# Minibinder design against Facklamia arsenate reductase

The target is arsenate reductase from Facklamia.

Target sequence: MLKIYGLKQCSTCQKVIKLMQSEGFELSPMIDIRQEPPTIEELERVYQSYEGHIRKMLNTSGQAYRDLNLKNRLEDLSKDEVFTLMLEDGMLIKRPLILDNEKGSAGSNIKQLKQIWSI

Starting binder sequence: NEEEEEEELRELARDFIRYFRLIRPVIRALGDEEGEEFIRGLLFEIMRAASRGDLEGAYDVFEDFINFIDEYLYRKGISHLFPEMEALVEQ

Backbone model:
Amino acid sequence: MLKIYGLKQCSTCQKVIKLMQSEGFELSPMIDIRQEPPTIEELERVYQSYEGHIRKMLNTSGQAYRDLNLKNRLEDLSKDEVFTLMLEDGMLIKRPLILDNEKGSAGSNIKQLKQIWSI
Amino acid sequence: NEEEEEEELRELARDFIRYFRLIRPVIRALGDEEGEEFIRGLLFEIMRAASRGDLEGAYDVFEDFINFIDEYLYRKGISHLFPEMEALVEQ
Repeated sequence: MLKIYGLKQCSTCQKVIKLMQSEGFELSPMIDIRQEPPTIEELERVYQSYEGHIRKMLNTSGQAYRDLNLKNRLEDLSKDEVFTLMLEDGMLIKRPLILDNEKGSAGSNIKQLKQIWSI
Repeated sequence: NEEEEEEELRELARDFIRYFRLIRPVIRALGDEEGEEFIRGLLFEIMRAASRGDLEGAYDVFEDFINFIDEYLYRKGISHLFPEMEALVEQ
């Protein structure tokens, strides 16, 4: 039922999978976010779930984020420009990315997960 | 309730410090001053969140830290030397 993007070796991805399963959610097999990044429509869905707070979707601790100097550039980029960067390098997207047909979450913050998924 | 959140915050801070003690010597041994500065900033941020009782903020900082560690160890090819990351998943 839930679609999930992440990385096999990502410990936070595995922890979130276990949490969601323990709450009764069914997840599809995890898609490697580097090889098959989310669609624009999927990114939009997560963006709306965070009420336009696009920084919550970004892997700000990652090397890709630092290499692009996004800390100093993000304020000057449009939503569409940031989505384009995410599609060019899935490592910019916070993991795991989890979606149903209406909404989605990015990352492993338990308070955000509980709020979005009504846990 | 506030008591449960305070205990949760203390547990999170303890976990942060445990991982900090594991990774900092690795970063230092590799001579990575930028990486060391980054995790020191995260330590400051989680202590700040703790002093404010900001549990959601503390989880944000903890997430950033674990994601940094995972990516760092994978990129350096040394994930196998730190089974403690897998133990976190098992909890």

All structures and binding effects here are computational predictions, with no experimental measurements behind them.

## Around target Arg55, Ser61 and Lys111

The first trial, Glu45→Arg in binder helix 2, leaves predicted binding about the same. The glutamate has no steady target contact, while the arginine sits near the like charge of target Arg55, and binder Glu8 loses its salt bridge to target Lys111. The starting design remains the baseline.

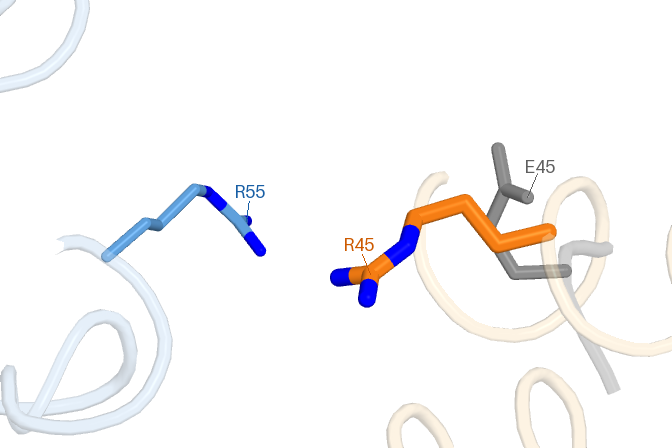
Glu45→Arg beside target Arg55, with the old side chain gray, the new one orange and target residues blue, as in all close-ups. Each close-up shows one of several predicted models, with close polar atoms joined by dashes; the text counts only contacts that most of the models share.

With Phe68→Ser in helix 3, the binder is predicted to bind more weakly, and the mutation is dropped. The phenylalanine only grazes target Ser61 and Arg66, and the serine grazes Ser61 alone. Binder Asp60 loses its hydrogen bond to target Gln112, though binder Glu56 gains one. The ring may matter mainly as bulk that supports the helix.

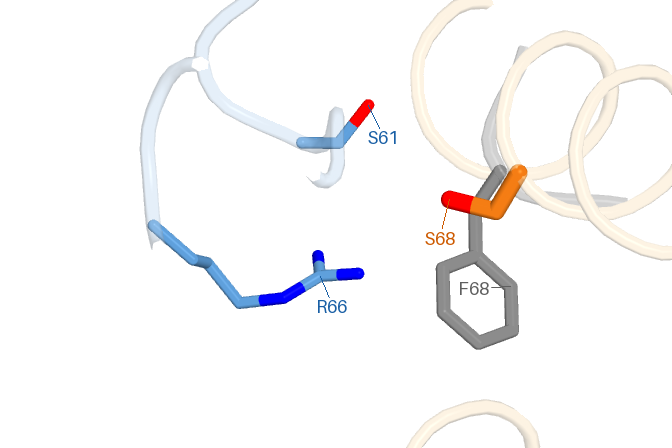
Phe68→Ser with target Ser61 and Arg66.

Leu55→Glu, also in helix 3, makes little difference to predicted affinity and is not kept. Both side chains rest against target Lys111, and the glutamate adds a salt bridge to it. The cost of taking water away from the two charges may cancel their attraction.

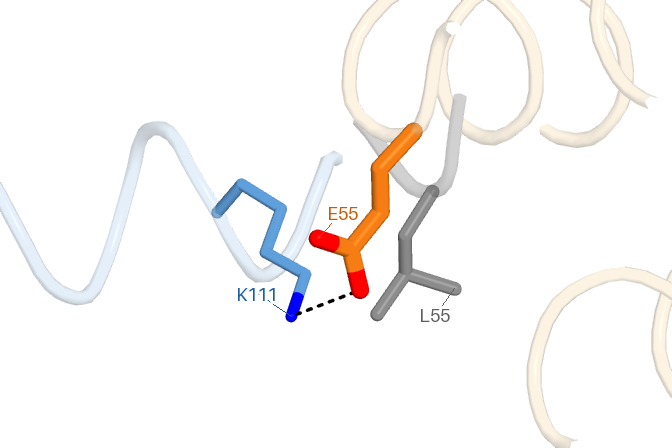
Leu55→Glu with target Lys111.

## Target residues 9–18 and the Asn59–Gln63 stretch

Ser79→His, in the loop after binder helix 3, is expected to help and enters the baseline. The serine makes no steady target contact, whereas the histidine brushes target Gln9 and Ser11. Binder Asp70 now packs against target Ser11, binder Met85 forms a backbone hydrogen bond to it, and binder Leu88 meets target Lys15. The benefit may come from better seating of these neighbours.

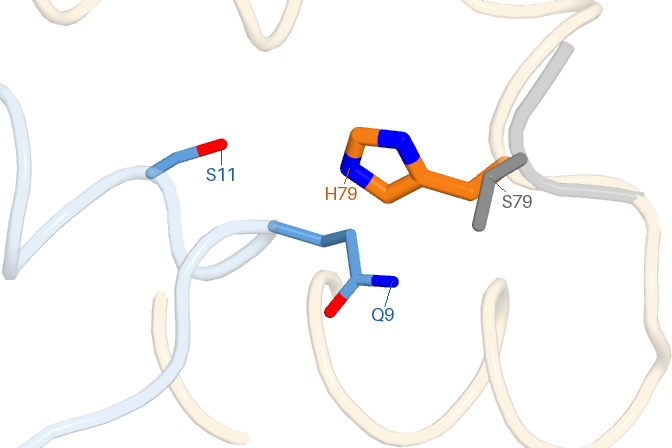
Ser79→His with target Gln9 and Ser11.

For Asp70→Asn in helix 3, predicted affinity falls sharply, so the baseline stands. The aspartate lies against target Cys10 and Ser11 and hydrogen bonds to both the side chain and backbone of Ser11. Asparagine only skims target Ser11 and Thr12, and binder Ile66 and Asn67 lose hold of Thr12. Backbone NH groups at the start of a helix, as here, often favor a negative charge, which the amide lacks.

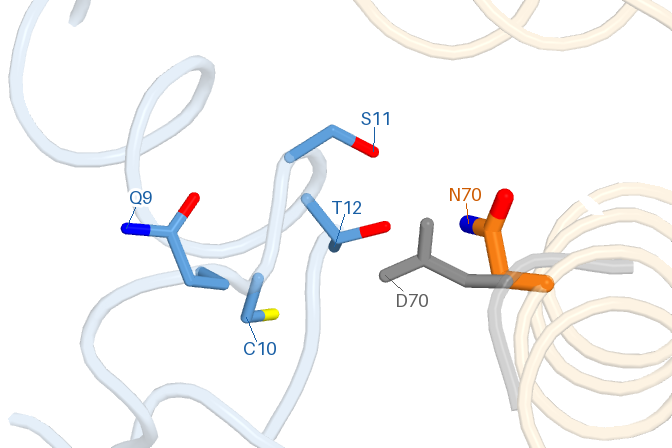
Asp70→Asn with target Gln9, Cys10, Ser11 and Thr12.

Shortening the next residue, Glu71→Asp, has a negative predicted effect and is not adopted. The glutamate hydrogen bonds to target Asn59 and the backbone of target Gln63, and packs against target Gly62 and Met91. Aspartate trades all this for a salt bridge to target Arg95. Since the charge is unchanged, reach is the likely issue.

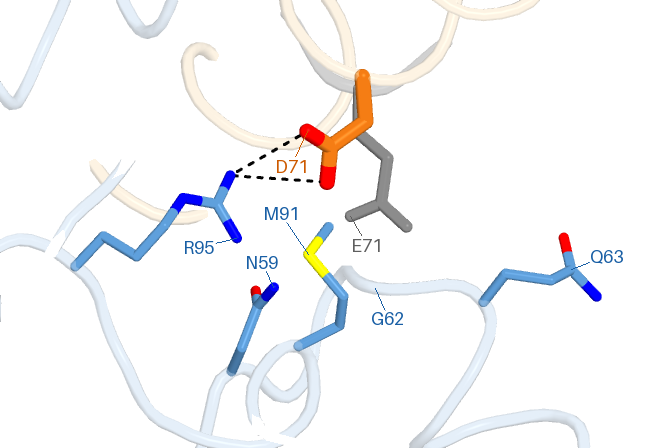
Glu71→Asp with target Asn59, Gly62, Gln63, Met91 and Arg95.

Glu90→Arg in helix 4 gives weaker predicted binding and is set aside. The glutamate lightly touches target Lys18, while the arginine lies against target Ser11 instead. The contacts of binder Met85 with target Ser11 and binder Leu88 with target Lys15 disappear. A positive charge probably sits poorly beside these lysines.

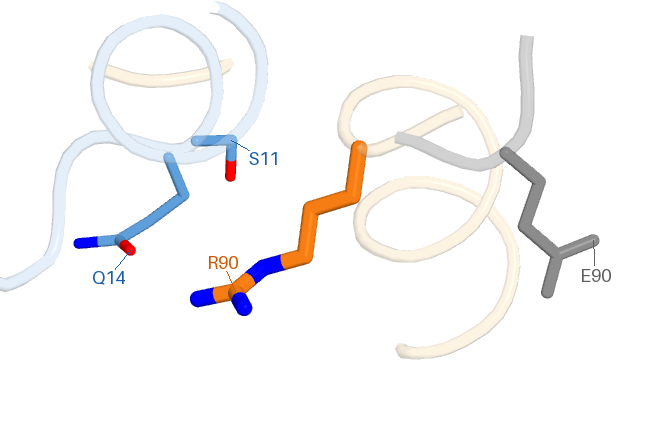
Glu90→Arg with target Ser11 and Gln14, the old binder overlaid on the new pose.

## Target Lys94 and Arg66

Glu63→Gln in helix 3 is expected to hurt greatly, and the baseline keeps its glutamate. That residue forms a salt bridge with target Lys94, packs against target Lys94, Gly107 and Ser108, and hydrogen bonds to the side chain and backbone of Ser108. The mutant cannot be placed reliably on the target, so its contacts are unknown. Glutamine is nearly the same shape, which points to the lost charge.

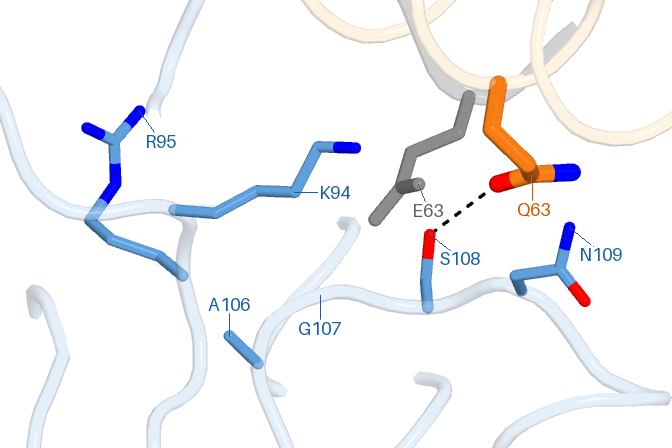
Glu63→Gln with target Lys94, Arg95, Ala106, Gly107, Ser108 and Asn109.

With Gly35→Asp in helix 2, the binder is predicted to bind more tightly, and this becomes the baseline. Glycine has no steady target contact, but aspartate forms a salt bridge with target Arg66, plausibly offsetting the nearby positive charge of binder Arg75. Binder Glu71 also shifts, leaving target Gly62 and Gln63 for a salt bridge with target Arg95.

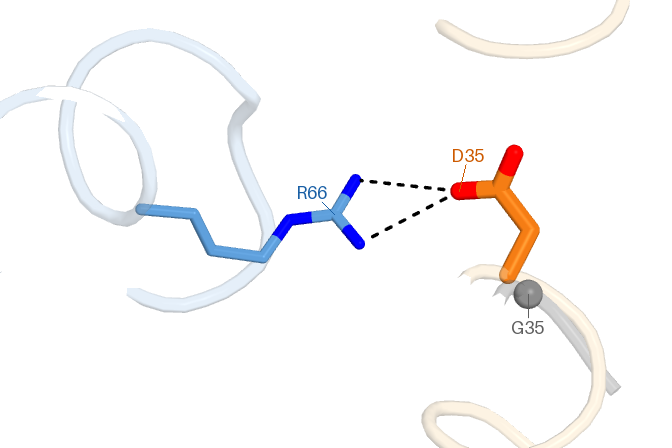
Gly35→Asp with target Arg66.

## The binder's central helix and helix 1

Predicted binding is much weaker with Ile66→Gln in helix 3, which is discarded. Both residues pack against target Thr12, but with glutamine, binder Asp70 loses its packing on target Ser11, and binder Leu88 and Val89 lose contacts with target Lys15 and Gln14. The hydrophobic isoleucine probably suits the threonine's methyl group and steadies the surrounding patch.

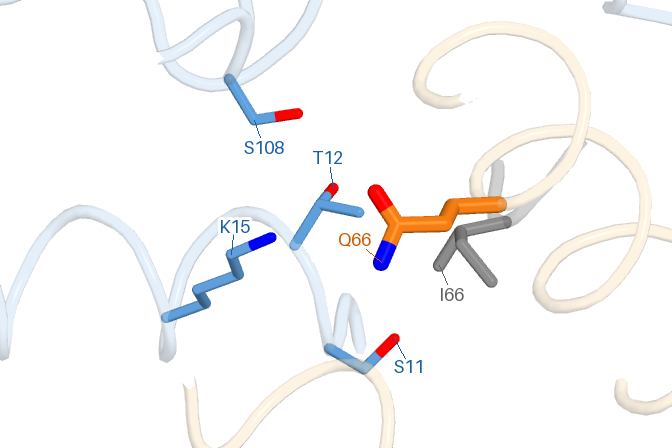
Ile66→Gln with target Ser11, Thr12, Lys15 and Ser108.

Ile17→Val in helix 1 has essentially no predicted effect, and the baseline is unchanged. Neither side chain makes steady contact with the target, and the binder appears to tolerate losing a methyl group here.

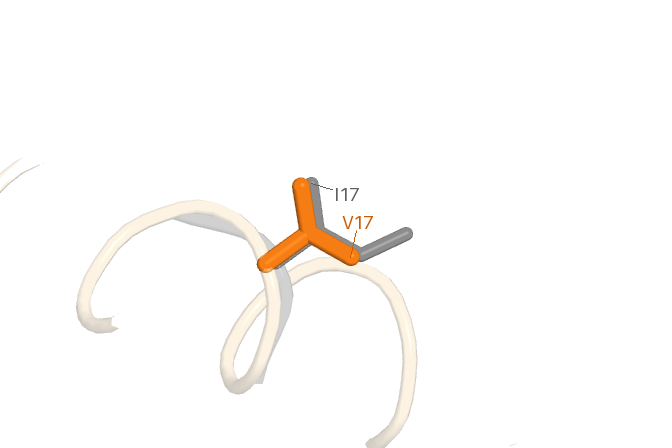
Ile17→Val, with no target residue close enough to draw.

Asp70→Asn, now tried on the baseline containing Asp35, is predicted to bind far more weakly and is left out. As before, the hydrogen bonds to target Ser11 give way to a glancing contact, and binder Ile66 and Asn67 release target Thr12. Binder Tyr74 also leaves target Gln9. The new salt bridge at position 35 does not appear to compensate.

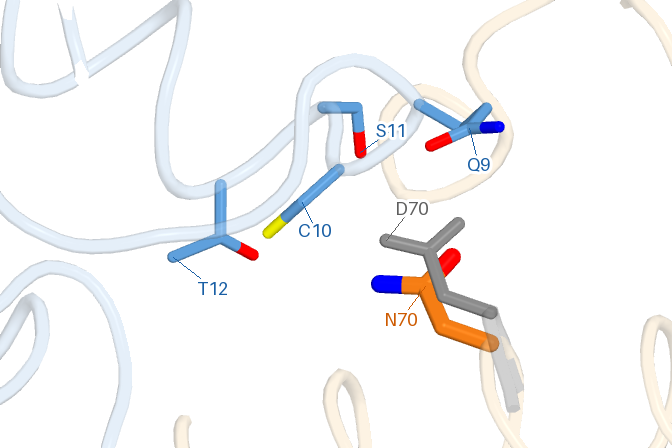
Asp70→Asn with target Gln9, Cys10, Ser11 and Thr12.

The predicted effect of Arg75→Val, late in helix 3, is strongly negative, so arginine stays. It sits near the like charge of target Arg66, while valine has no steady target contact. Binder Glu56 loses its packing on target Lys111, and binder Leu88 its backbone hydrogen bond to target Lys15. The contacts at position 75 do not explain the loss, though valine's poor fit in helices may contribute.

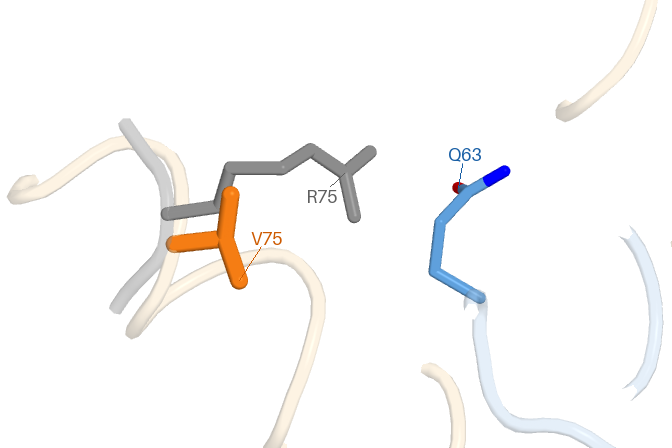
Arg75→Val with target Gln63.

Asp70→Glu is expected to hurt, though less than asparagine does, and is not retained. Glutamate keeps the aspartate's hydrogen bonds and packing with target Ser11, but binder Asn67, Leu88 and Val89 lose contacts with target Thr12, Lys15 and Gln14, respectively. The charge seems to preserve the Ser11 bonds, while the extra length may displace the neighbours.

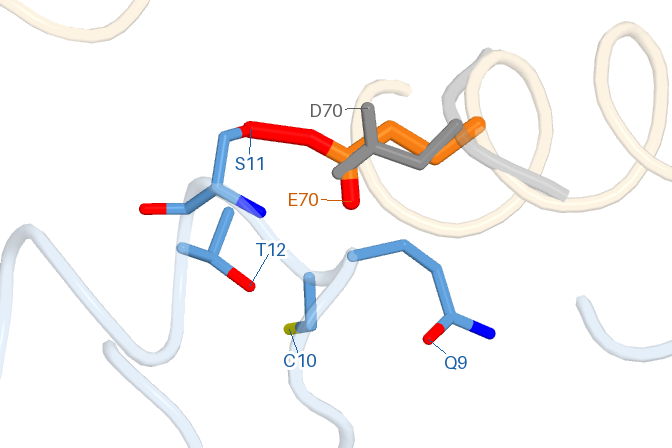
Asp70→Glu with target Gln9, Cys10, Ser11 and Thr12.

When Glu63→Gln is tried on the current baseline, predicted affinity falls steeply, and the mutation is dropped. This time a pose is available: glutamine keeps a hydrogen bond to target Ser108 but loses the Lys94 salt bridge, the backbone hydrogen bond and the packing. Binder Asn67 turns from target Thr12 toward target Asn59, Ser61 and Arg95. This supports a need for negative charge at position 63.

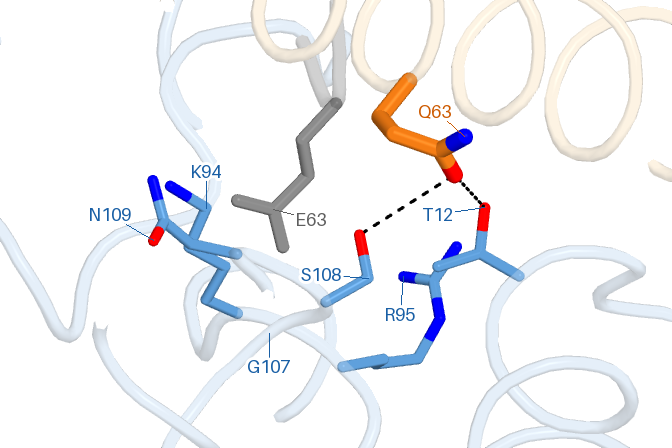
Glu63→Gln with target Thr12, Lys94, Arg95, Gly107, Ser108 and Asn109.

## Helix 3 near target Ser61 and Thr12

Predicted affinity rises with Phe65→Leu in helix 3, which joins the baseline. Neither residue makes steady target contact, but the adjacent binder Asp64 now packs against target Ser61. The effect is presumably indirect, perhaps a change in how the helix sits within the binder.

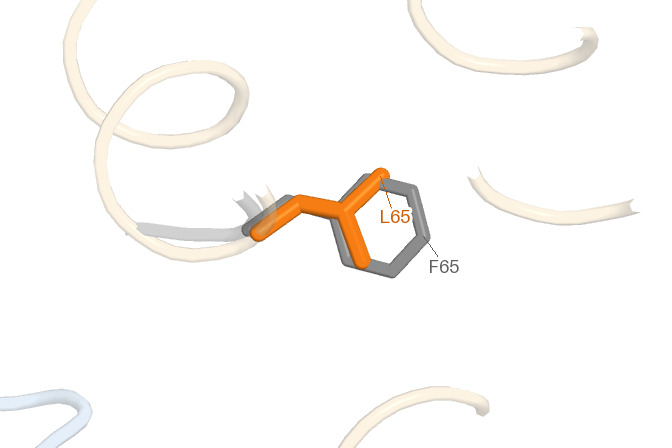
Phe65→Leu, with no target residue close enough to draw.

Phe68→Trp leaves predicted binding roughly level and is not carried forward. In this baseline the phenylalanine packs against target Arg66. Tryptophan lies against target Ser61 instead, and binder Phe38 loses its contact with Arg66. Taken with the serine result, this suggests that aromatic bulk matters more than the particular ring.

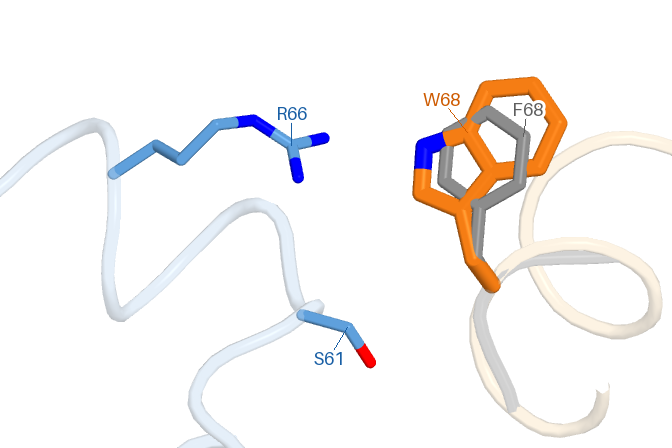
Phe68→Trp with target Ser61 and Arg66.

With Ile66→Asn, predicted binding is far weaker, and the baseline holds. Isoleucine packs against target Thr12, which asparagine scarcely reaches. Binder Asn67 loses its hydrogen bond to Thr12, and binder Asp70 and Leu88 lose contacts with target Ser11 and Lys15. Amides of either length fare poorly here, consistent with a preference for a hydrophobic side chain.

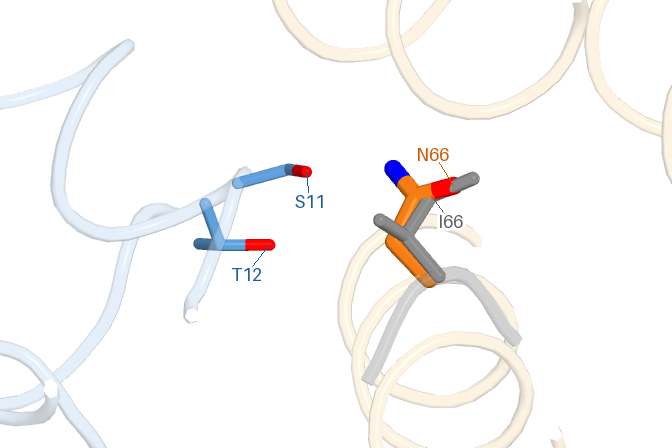
Ile66→Asn with target Ser11 and Thr12.

## What the target wants from a binder

The best design carries Gly35→Asp/Phe65→Leu/Ser79→His. It is predicted to bind much more tightly than the starting design, and its interface is modelled with confidence.

Final binder sequence: NEEEEEEELRELARDFIRYFRLIRPVIRALGDEEDEEFIRGLLFEIMRAASRGDLEGAYDVFEDLINFIDEYLYRKGIHHLFPEMEALVEQ

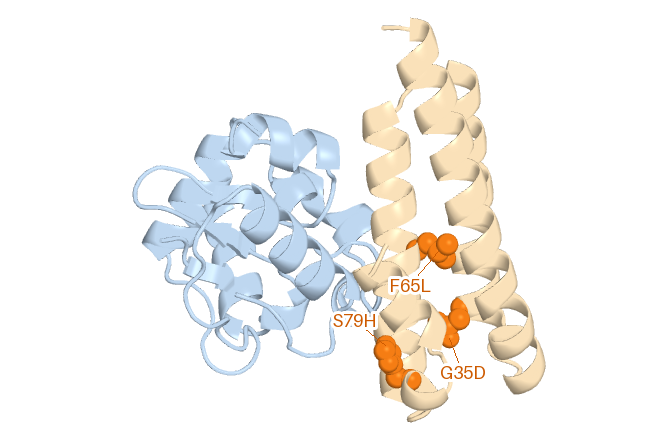
The final complex, with the target pale blue, the binder pale orange and side chains that differ from the start as orange spheres.

The predictions favor an acidic helix 3 facing a target surface rich in lysine and arginine. They call for glutamate at binder position 63 against target Lys94 and Ser108, a short acid at 70 against target Ser11, and hydrophobic isoleucine at 66 against target Thr12. The longer acid is preferred at 71, where it reaches target Asn59 and Arg95. Binder Glu56, Tyr59 and Asp60 cover target residues 109–112, though they were not varied.

Around this core, the predictions favor acids at binder positions 35 and 90, facing target Arg66 and Lys18, and an aromatic ring at 68. They also favor leucine at 65, histidine at 79 and arginine at 75, possibly for indirect reasons. Positions 17, 45 and 55 tolerate the mutations tried, with no predicted gain.

The changes to avoid, on these predictions, are neutralizing Glu63 or Asp70, putting an amide at 66, changing the length of the acids at 70 and 71, reducing 68 to serine and making 90 positive. A nearby like charge is not reason enough to remove a residue, as Arg75→Val illustrates.